The target was a BON domain-containing protein from Streptomyces, possibly a single domain of it.

Target sequence: MPAPNSAPRIVSRADLLKVFLRTDEELATEIRRTVVERLFPLSHEAVKVTVTEGIATLTGQVRDSHLLGMAERLTHSVEGIVQVHCQLETPTSP

Starting nanobody, numbered sequentially along the chain: QVKLQESGGGLVQPGESLTLSCAVSVRLSDILRTGWYRQAPGKQREMVASILSSGKKDYLDSVKGRFTVSRDNTKNTVKLQMNSLKPEDTAIYYCNAVTFRRNRLNEYWGQGTQVTVSS

The two are predicted to dock like this:
Amino acid sequence: MPAPNSAPRIVSRADLLKVFLRTDEELATEIRRTVVERLFPLSHEAVKVTVTEGIATLTGQVRDSHLLGMAERLTHSVEGIVQVHCQLETPTSP
Amino acid sequence: QVKLQESGGGLVQPGESLTLSCAVSVRLSDILRTGWYRQAPGKQREMVASILSSGKKDYLDSVKGRFTVSRDNTKNTVKLQMNSLKPEDTAIYYCNAVTFRRNRLNEYWGQGTQVTVSS
Repeated sequence: MPAPNSAPRIVSRADLLKVFLRTDEELATEIRRTVVERLFPLSHEAVKVTVTEGIATLTGQVRDSHLLGMAERLTHSVEGIVQVHCQLETPTSP
Repeated sequence: QVKLQESGGGLVQPGESLTLSCAVSVRLSDILRTGWYRQAPGKQREMVASILSSGKKDYLDSVKGRFTVSRDNTKNTVKLQMNSLKPEDTAIYYCNAVTFRRNRLNEYWGQGTQVTVSS
């Protein structure tokens, strides 16, 4: 006979580990909501966010070039992101 | 904790003006961005104007030239001057603030104030 009460604990271990696994798309959605939409509310729809194996890539055009460093740093702080390619551009000024 | 309180909404006719005001409970120098969103019935909330801590302003294209955002750092208020109002400007207008602290963004909202432009 297995040890008493061991079976109920097996169910809880696998379930607890699922909390720490996030898909690339879940990470991309968090970056869009918590970083891009908050930093670039008037241009966020021109920003594309992709995540592949923890590598985030931000592309597109934004109006506030002085926020690019903050965007990169905040994206990198999202748990599960290991590298950031910030390729955001600003419109060319005349 | 940032508290935001809007005022100045109301009912107006097309072509008229309104000024919205937002009282902010902390110094505006402690806020990365303040601004105004609006939400019309059945539509998504959209930003109409923003002002960064640097003083840089930006506007939704459809209101540019008609709306002006400004702030008074001594009174801790943010204002939205709305000129040449149109029926499509009818919405609940929300004051919004974003802070950057401890490498995190935090976002705060007022309760909203109704602006109605009669058709």

Binding was never measured; all structures and effects described here were computed predictions.

The first design combined Thr99→Glu and Phe100→Val in the nanobody's CDR3. Thr99 had no steady contact with the target, while Phe100 rested on the target's helical residues Met70 and Leu74. The pair improved predicted binding and became the current lead. Val100 kept only the Met70 contact, and Glu99 found no steady partner. A smaller side chain may have suited this hydrophobic patch, but neither mutation was tested alone.

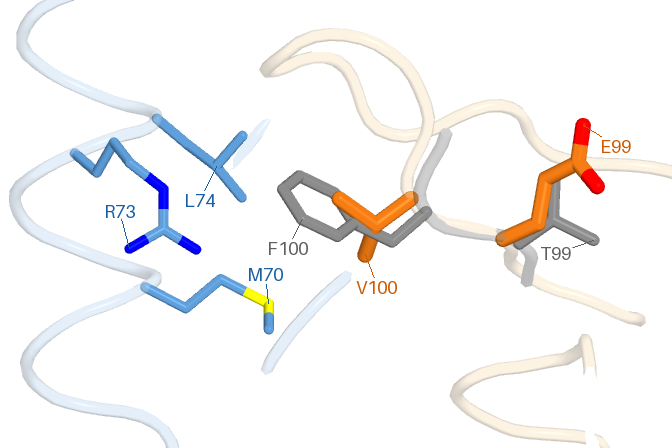
Phe100→Val and Thr99→Glu, with old side chains in gray, new ones in orange, and target Met70, Arg73 and Leu74 in blue. In every panel, a dashed line is a polar contact in that particular model; the text follows the consensus of the predictions, so the two can differ.

Leu32→Val in CDR1 came with Leu52→Lys in CDR2. Leu32 had packed against target Met70, and Leu52 had grazed target Asp64 and Leu67. For this variant, predicted affinity declined sharply. Val32 touched target Leu67 and Met70, and Lys52 met Leu67 and formed a salt bridge with Asp64. However, binder Leu105 lost its backbone hydrogen bond to target Arg38 and its packing on Leu39, suggesting that the new contacts came at the expense of CDR3's fit.

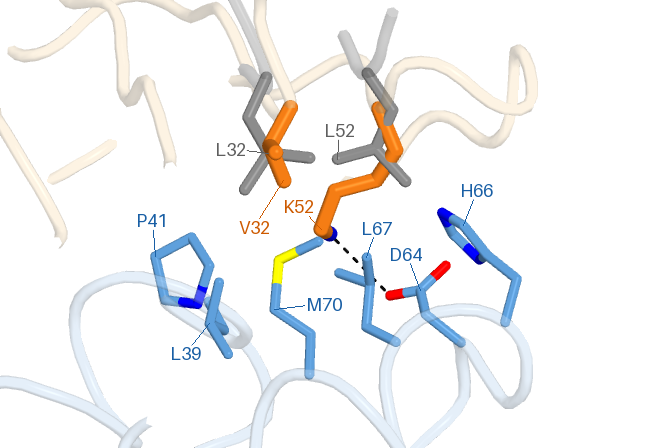
Leu52→Lys and Leu32→Val, with target Leu39, Asp64, Leu67 and Met70.

Tyr59→Pro changed a CDR2 residue that only brushed target Leu42. The mutation was a predicted loss for binding. Proline brushed Leu42 too, so the contacts did not explain the result. Its constrained backbone may have disturbed the strand carrying binder Asp58.

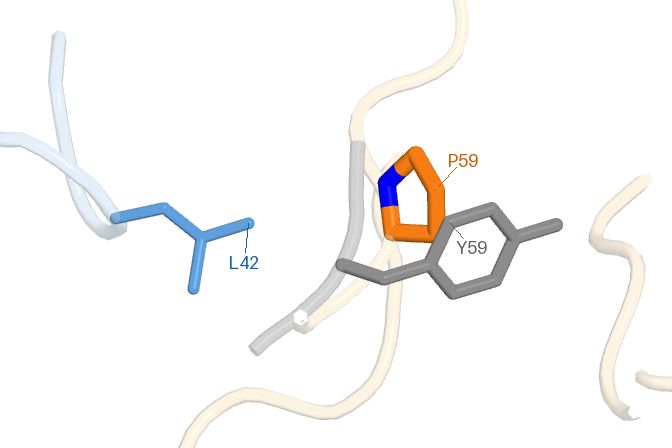
Tyr59→Pro beside target Leu42.

The next design carried Leu52→His and Lys56→His. Leu52 had made light contact with target Asp64 and Leu67, and Lys56 had hydrogen-bonded to the backbone of target Arg63. The prediction flagged affinity as down. His52 bonded to the target's Leu39 backbone and lay against Leu67, while His56 kept the Arg63 bond and packed on Arg63 and Asp64. Binder Glu107 stopped packing on target Arg38. Giving up a positive charge near acidic Asp64 may have outweighed the added contacts.

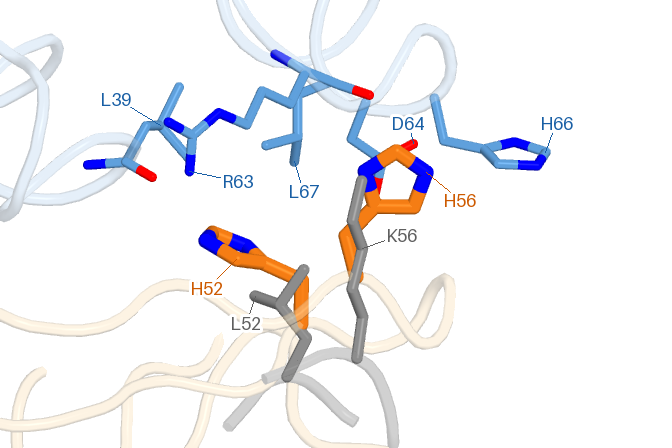
Lys56→His and Leu52→His, with target Leu39, Arg63, Asp64 and Leu67.

Glu107→Gln neutralized a CDR3 side chain that lay against target Arg38 and formed a salt bridge with it. This mutation improved modelled binding and was carried into the current lead. Gln107 kept the packing without the salt bridge. Elsewhere, binder Leu52 settled onto target Leu67, and target Arg63 gained a hydrogen bond from the binder's Tyr59 backbone and a salt bridge with its Asp61. The benefit may have come from better seating of the whole nanobody.

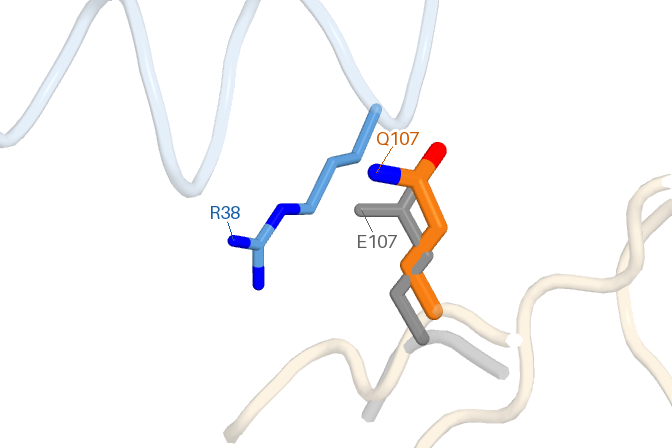
Glu107→Gln beside target Arg38.

Val100→Leu was paired with Arg102→Glu. Val100 had touched target Met70, and Arg102 had no steady partner. For this variant, predicted affinity held steady, and the current lead was kept. Leu100 reached target Leu74 as well as Met70, while Glu102 stayed unengaged. Covering more of this patch apparently offered little, unless the charge reversal masked a gain.

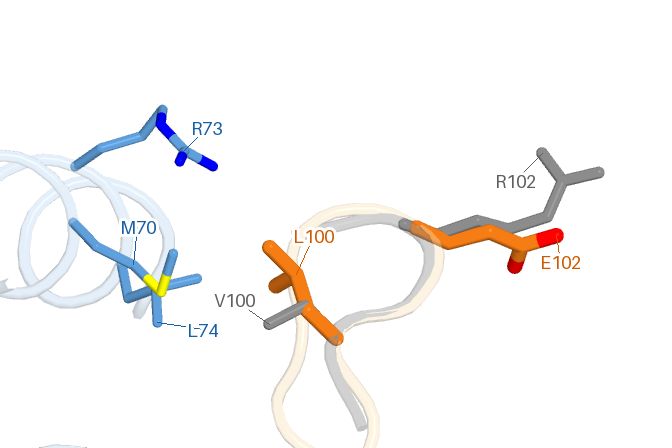
Val100→Leu and Arg102→Glu, with target Met70, Arg73 and Leu74.

Arg33→Ile and Leu105→Tyr changed two residues that met target Arg38. Arg33, in CDR1, had bonded to its backbone and leaned on target Pro41. Leu105 had bonded to Arg38 through its own backbone and nestled among target Val35, Arg38, Leu39 and Leu74. The pair was a large predicted loss for binding. The nanobody could not be placed reliably, so no new contacts could be read. Tyrosine may have been too bulky for the leucine's site, and isoleucine could not supply arginine's side-chain hydrogen bond.

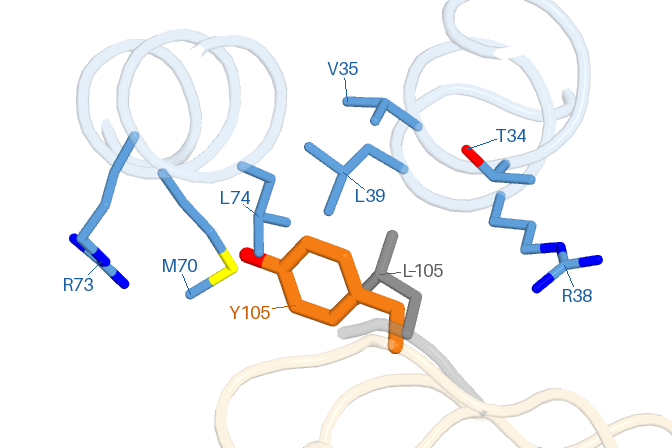
Leu105→Tyr laid onto the earlier design's pose, with target Val35, Arg38, Leu39 and Leu74.

Val98→Pro altered a residue near the base of CDR3 that skimmed target Arg38. Computed affinity went sharply down. Pro98 had no steady contact, and the three contacts gained alongside Gln107, at target Leu67 and Arg63, disappeared. Proline lacks a backbone amide hydrogen, so it may have distorted the loop's base and shifted the nanobody.

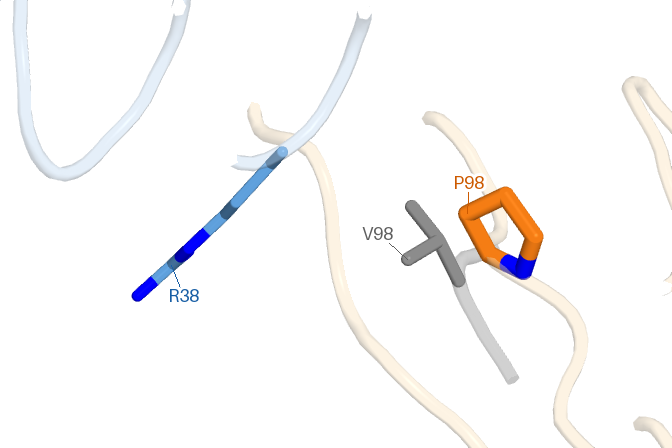
Val98→Pro beside target Arg38.

Asp58→Ser shortened a CDR2 residue that packed against target Leu42 and Arg63 and formed a salt bridge with the latter. The mutation greatly worsened predicted binding. Ser58 retained only a glancing contact with Leu42. The carboxylate's pairing with Arg63 was therefore probably one of the main anchors of the interface.

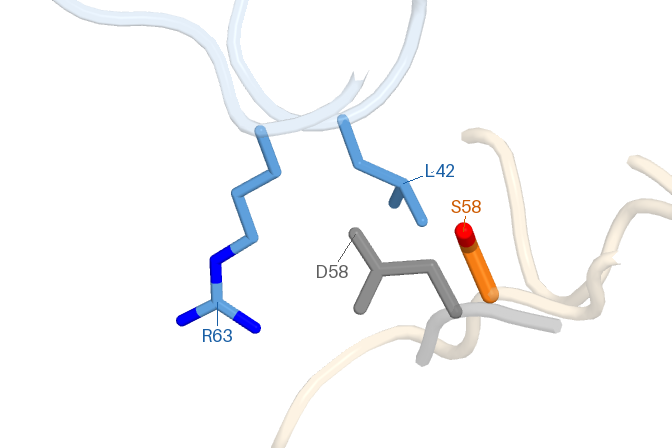
Asp58→Ser, with target Leu42 and Arg63.

Lys56→Tyr came with Asn103→Leu in CDR3. Lys56 had bonded to the target's Arg63 backbone and formed a salt bridge with Asp64, while Asn103 had lightly touched target Arg73, Leu74 and Ser77. For this variant, modelled affinity declined. Leu103 packed on Ser77 and made a backbone hydrogen bond to it. Tyr56 lay against Arg63 and Asp64 without either polar link, which suggested that packing was a poor substitute for lysine's charge.

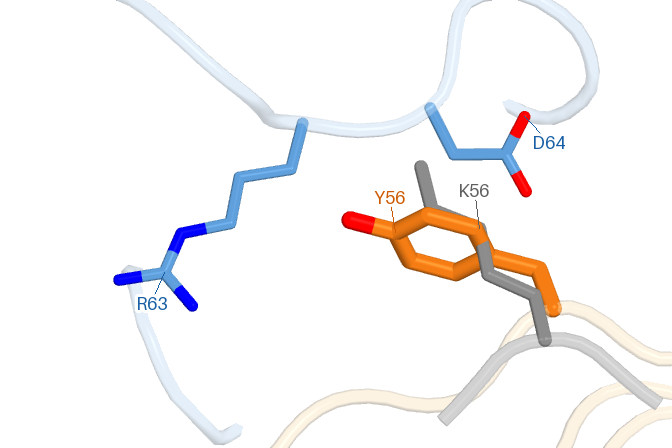
Lys56→Tyr, with target Arg63 and Asp64.

Leu32→Phe and Leu52→Arg enlarged residues that rested on target Met70 and Leu67, respectively. Together they were a loss for predicted binding. Phe32 spread across target Leu39, Leu67 and Met70, and Arg52 added a salt bridge with target Asp64. Meanwhile, binder Lys56 lost its links to Arg63 and Asp64. Arg52 may have competed for the same carboxylate, displacing an existing interaction.

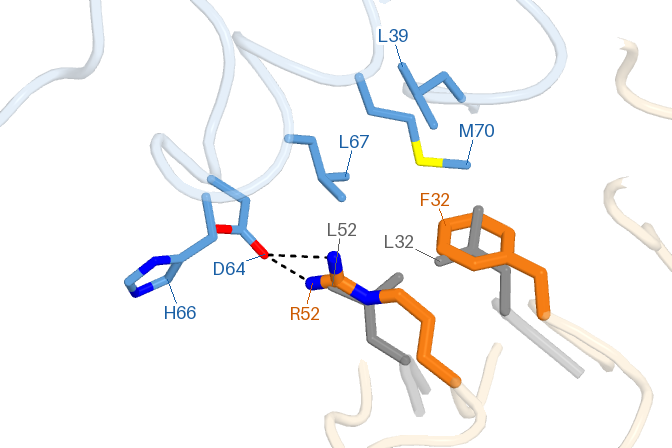
Leu32→Phe and Leu52→Arg, with target Leu39, Asp64, Leu67 and Met70.

Ser54→Asp added a charge at a CDR2 position that scarcely reached target His66. Predicted affinity came out flat, and the mutation was not kept. Asp54 also only grazed His66, consistent with a tolerant position at the rim of the interface.

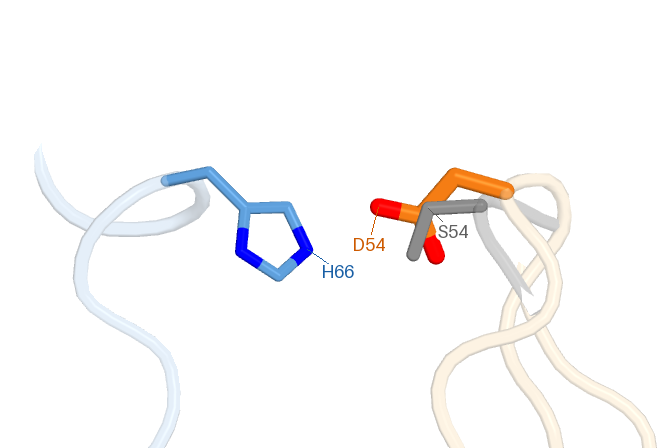
Ser54→Asp beside target His66.

Another design joined Arg33→Ile to Ser54→Asp. Arg33 had engaged the target's Arg38 backbone and Pro41, and Ser54 had brushed target His66. The combination worsened computed binding. Ile33 packed on target Leu39 instead, Asp54 hydrogen-bonded to His66, and binder Lys56 lost both polar links. Since Ser54→Asp alone had been neutral, the likelier cause was the loss of arginine's reach and hydrogen bond.

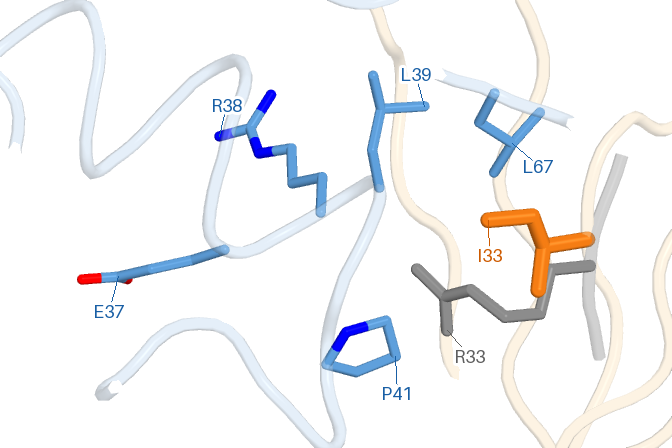
Arg33→Ile, with target Arg38, Leu39 and Pro41.

Leu52→Tyr and Leu105→Phe introduced two aromatic rings. Leu52 had sat on target Leu67, and Leu105 among target Val35, Arg38, Leu39 and Leu74. For this variant, predicted affinity declined steeply. Tyr52 added a hydrogen bond to the target's Leu39 backbone, but Phe105 lost the Val35 contact and the backbone bond to Arg38. Binder Lys56 also lost its salt bridge. Either ring may have been too large to let the surfaces close as before.

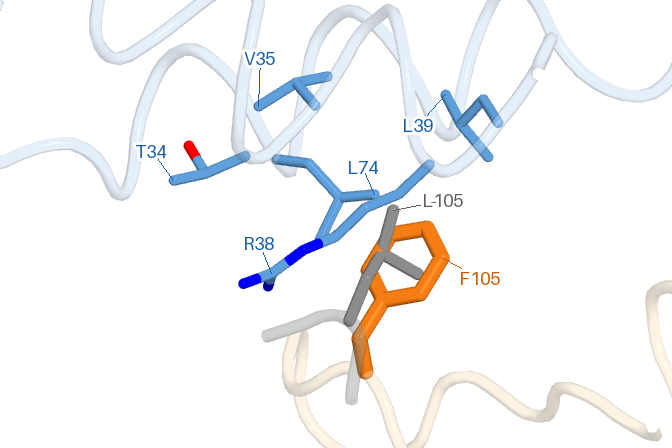
Leu105→Phe, with target Val35, Arg38, Leu39 and Leu74.

Leu105→Gln was combined with Gln107→Tyr. Both original residues had packed against target Arg38, with Leu105 also filling the hydrophobic site beside it. The pair was a large loss for modelled binding. No reliable bound arrangement emerged. A polar amide probably suited that site poorly, although the tyrosine could also have contributed.

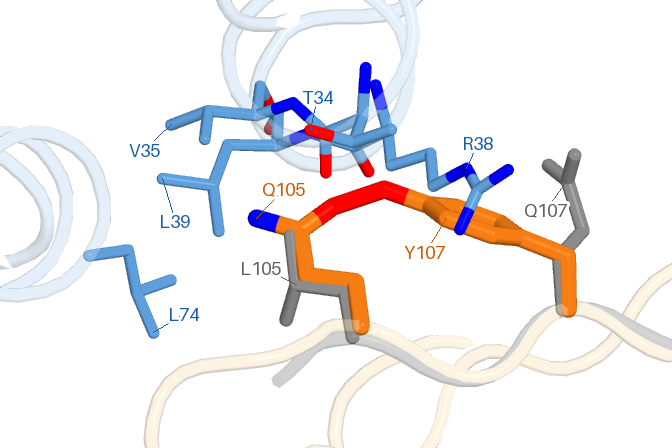
Leu105→Gln and Gln107→Tyr laid onto the earlier design's pose, with target Val35, Arg38, Leu39 and Leu74.

Val98→Ile and Asn106→Asp were both in CDR3, where Val98 had just reached target Arg38 and Asn106 had no steady contact. The prediction flagged affinity as up, and this design became the current lead. Ile98 packed against Arg38, and Asp106 touched it lightly. Binder Arg33 moved its hydrogen bond to the target's Leu39 backbone, and binder Leu32 came off target Met70. The extra methyl group, the negative charge near Arg38, or both may have helped.

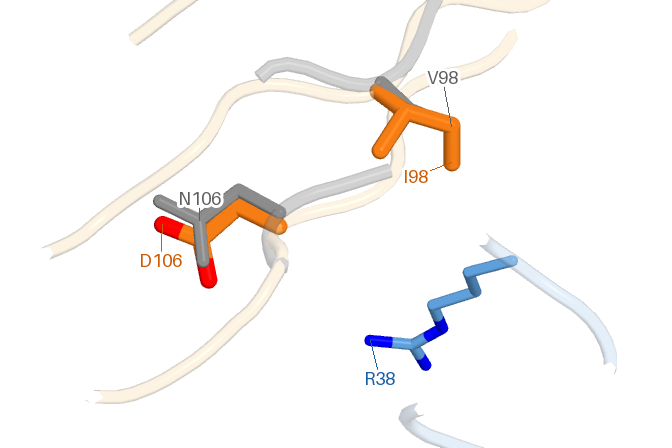
Val98→Ile and Asn106→Asp beside target Arg38.

Asn103→Arg came with Leu105→Ile. In the current lead, Asn103 rested on target Ser77, and Leu105 contacted target Arg38, Leu39 and Leu74. These mutations made predicted binding much worse. Arg103 only skimmed Leu74 and Ser77, while Ile105 kept leucine's contacts, including the backbone bond. The contacts did not explain so large a drop, though isoleucine's branching near the backbone may have fitted less well.

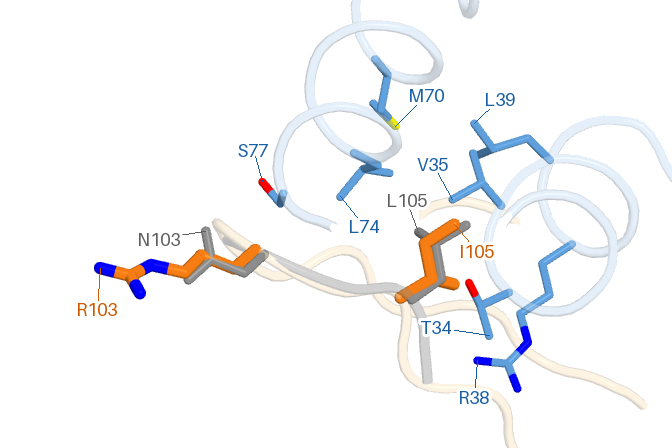
Leu105→Ile and Asn103→Arg, with target Arg38, Leu39, Leu74 and Ser77.

Lys56→Arg was paired with Val100→Phe, which restored the starting residue. Lys56 had linked to target Arg63 and Asp64, and Val100 had touched target Met70. For this variant, computed affinity declined. Arg56 kept the salt bridge but lost the bond to the Arg63 backbone. Phe100 regained target Leu74, while binder Gln107 came off target Arg38. Either larger side chain may have disturbed the fit.

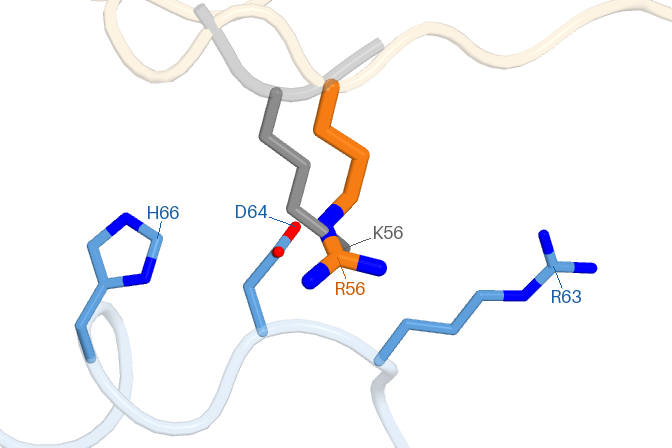
Lys56→Arg, with target Arg63, Asp64 and His66.

The best design overall carried Val98→Ile, Thr99→Glu, Phe100→Val, Asn106→Asp and Glu107→Gln, all in CDR3. It was predicted to bind far better than the starting nanobody, and its interface was modelled with confidence.

Final sequence: QVKLQESGGGLVQPGESLTLSCAVSVRLSDILRTGWYRQAPGKQREMVASILSSGKKDYLDSVKGRFTVSRDNTKNTVKLQMNSLKPEDTAIYYCNAIEVRRNRLDQYWGQGTQVTVSS

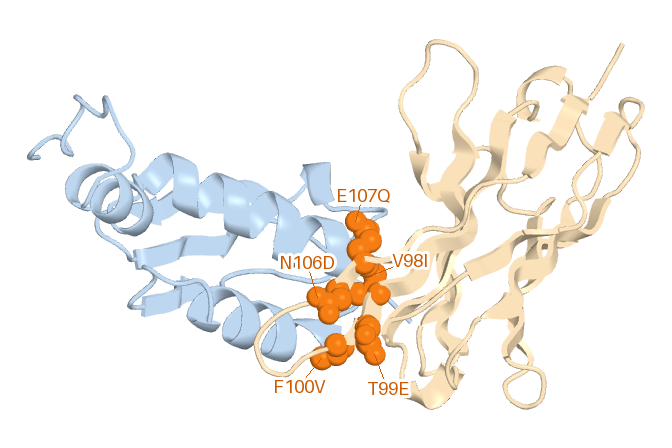
The whole final complex, with the target in pale blue, the binder in pale orange, and side chains that differ from the start as orange spheres.

On the target's loops, the predictions favored precise polar partners: binder Asp58 for target Arg63, and binder Lys56 for target Asp64 and the Arg63 backbone. They also favored binder Arg33 reaching the target backbone at Arg38 or Leu39, while framework Met47, never varied, covered target Pro41 and Leu42. On the helices, they favored aliphatic side chains: binder Leu105 among target Arg38, Leu39 and Leu74, Val100 on target Met70, and Ile98 on target Arg38. Binder Asp106 and a neutral Gln107 completed the surroundings of that arginine.

The predictions disfavored removing the binder's Asp58 carboxylate or placing proline at positions 59 or 98. Every design that replaced binder Leu32, Arg33, Leu52, Lys56 or Leu105 also fared worse, always by a large margin when Leu105 was involved, although each of those designs carried two mutations. Added contacts generally brought no predicted benefit when they displaced the existing ones at target Arg38, Arg63 and Asp64.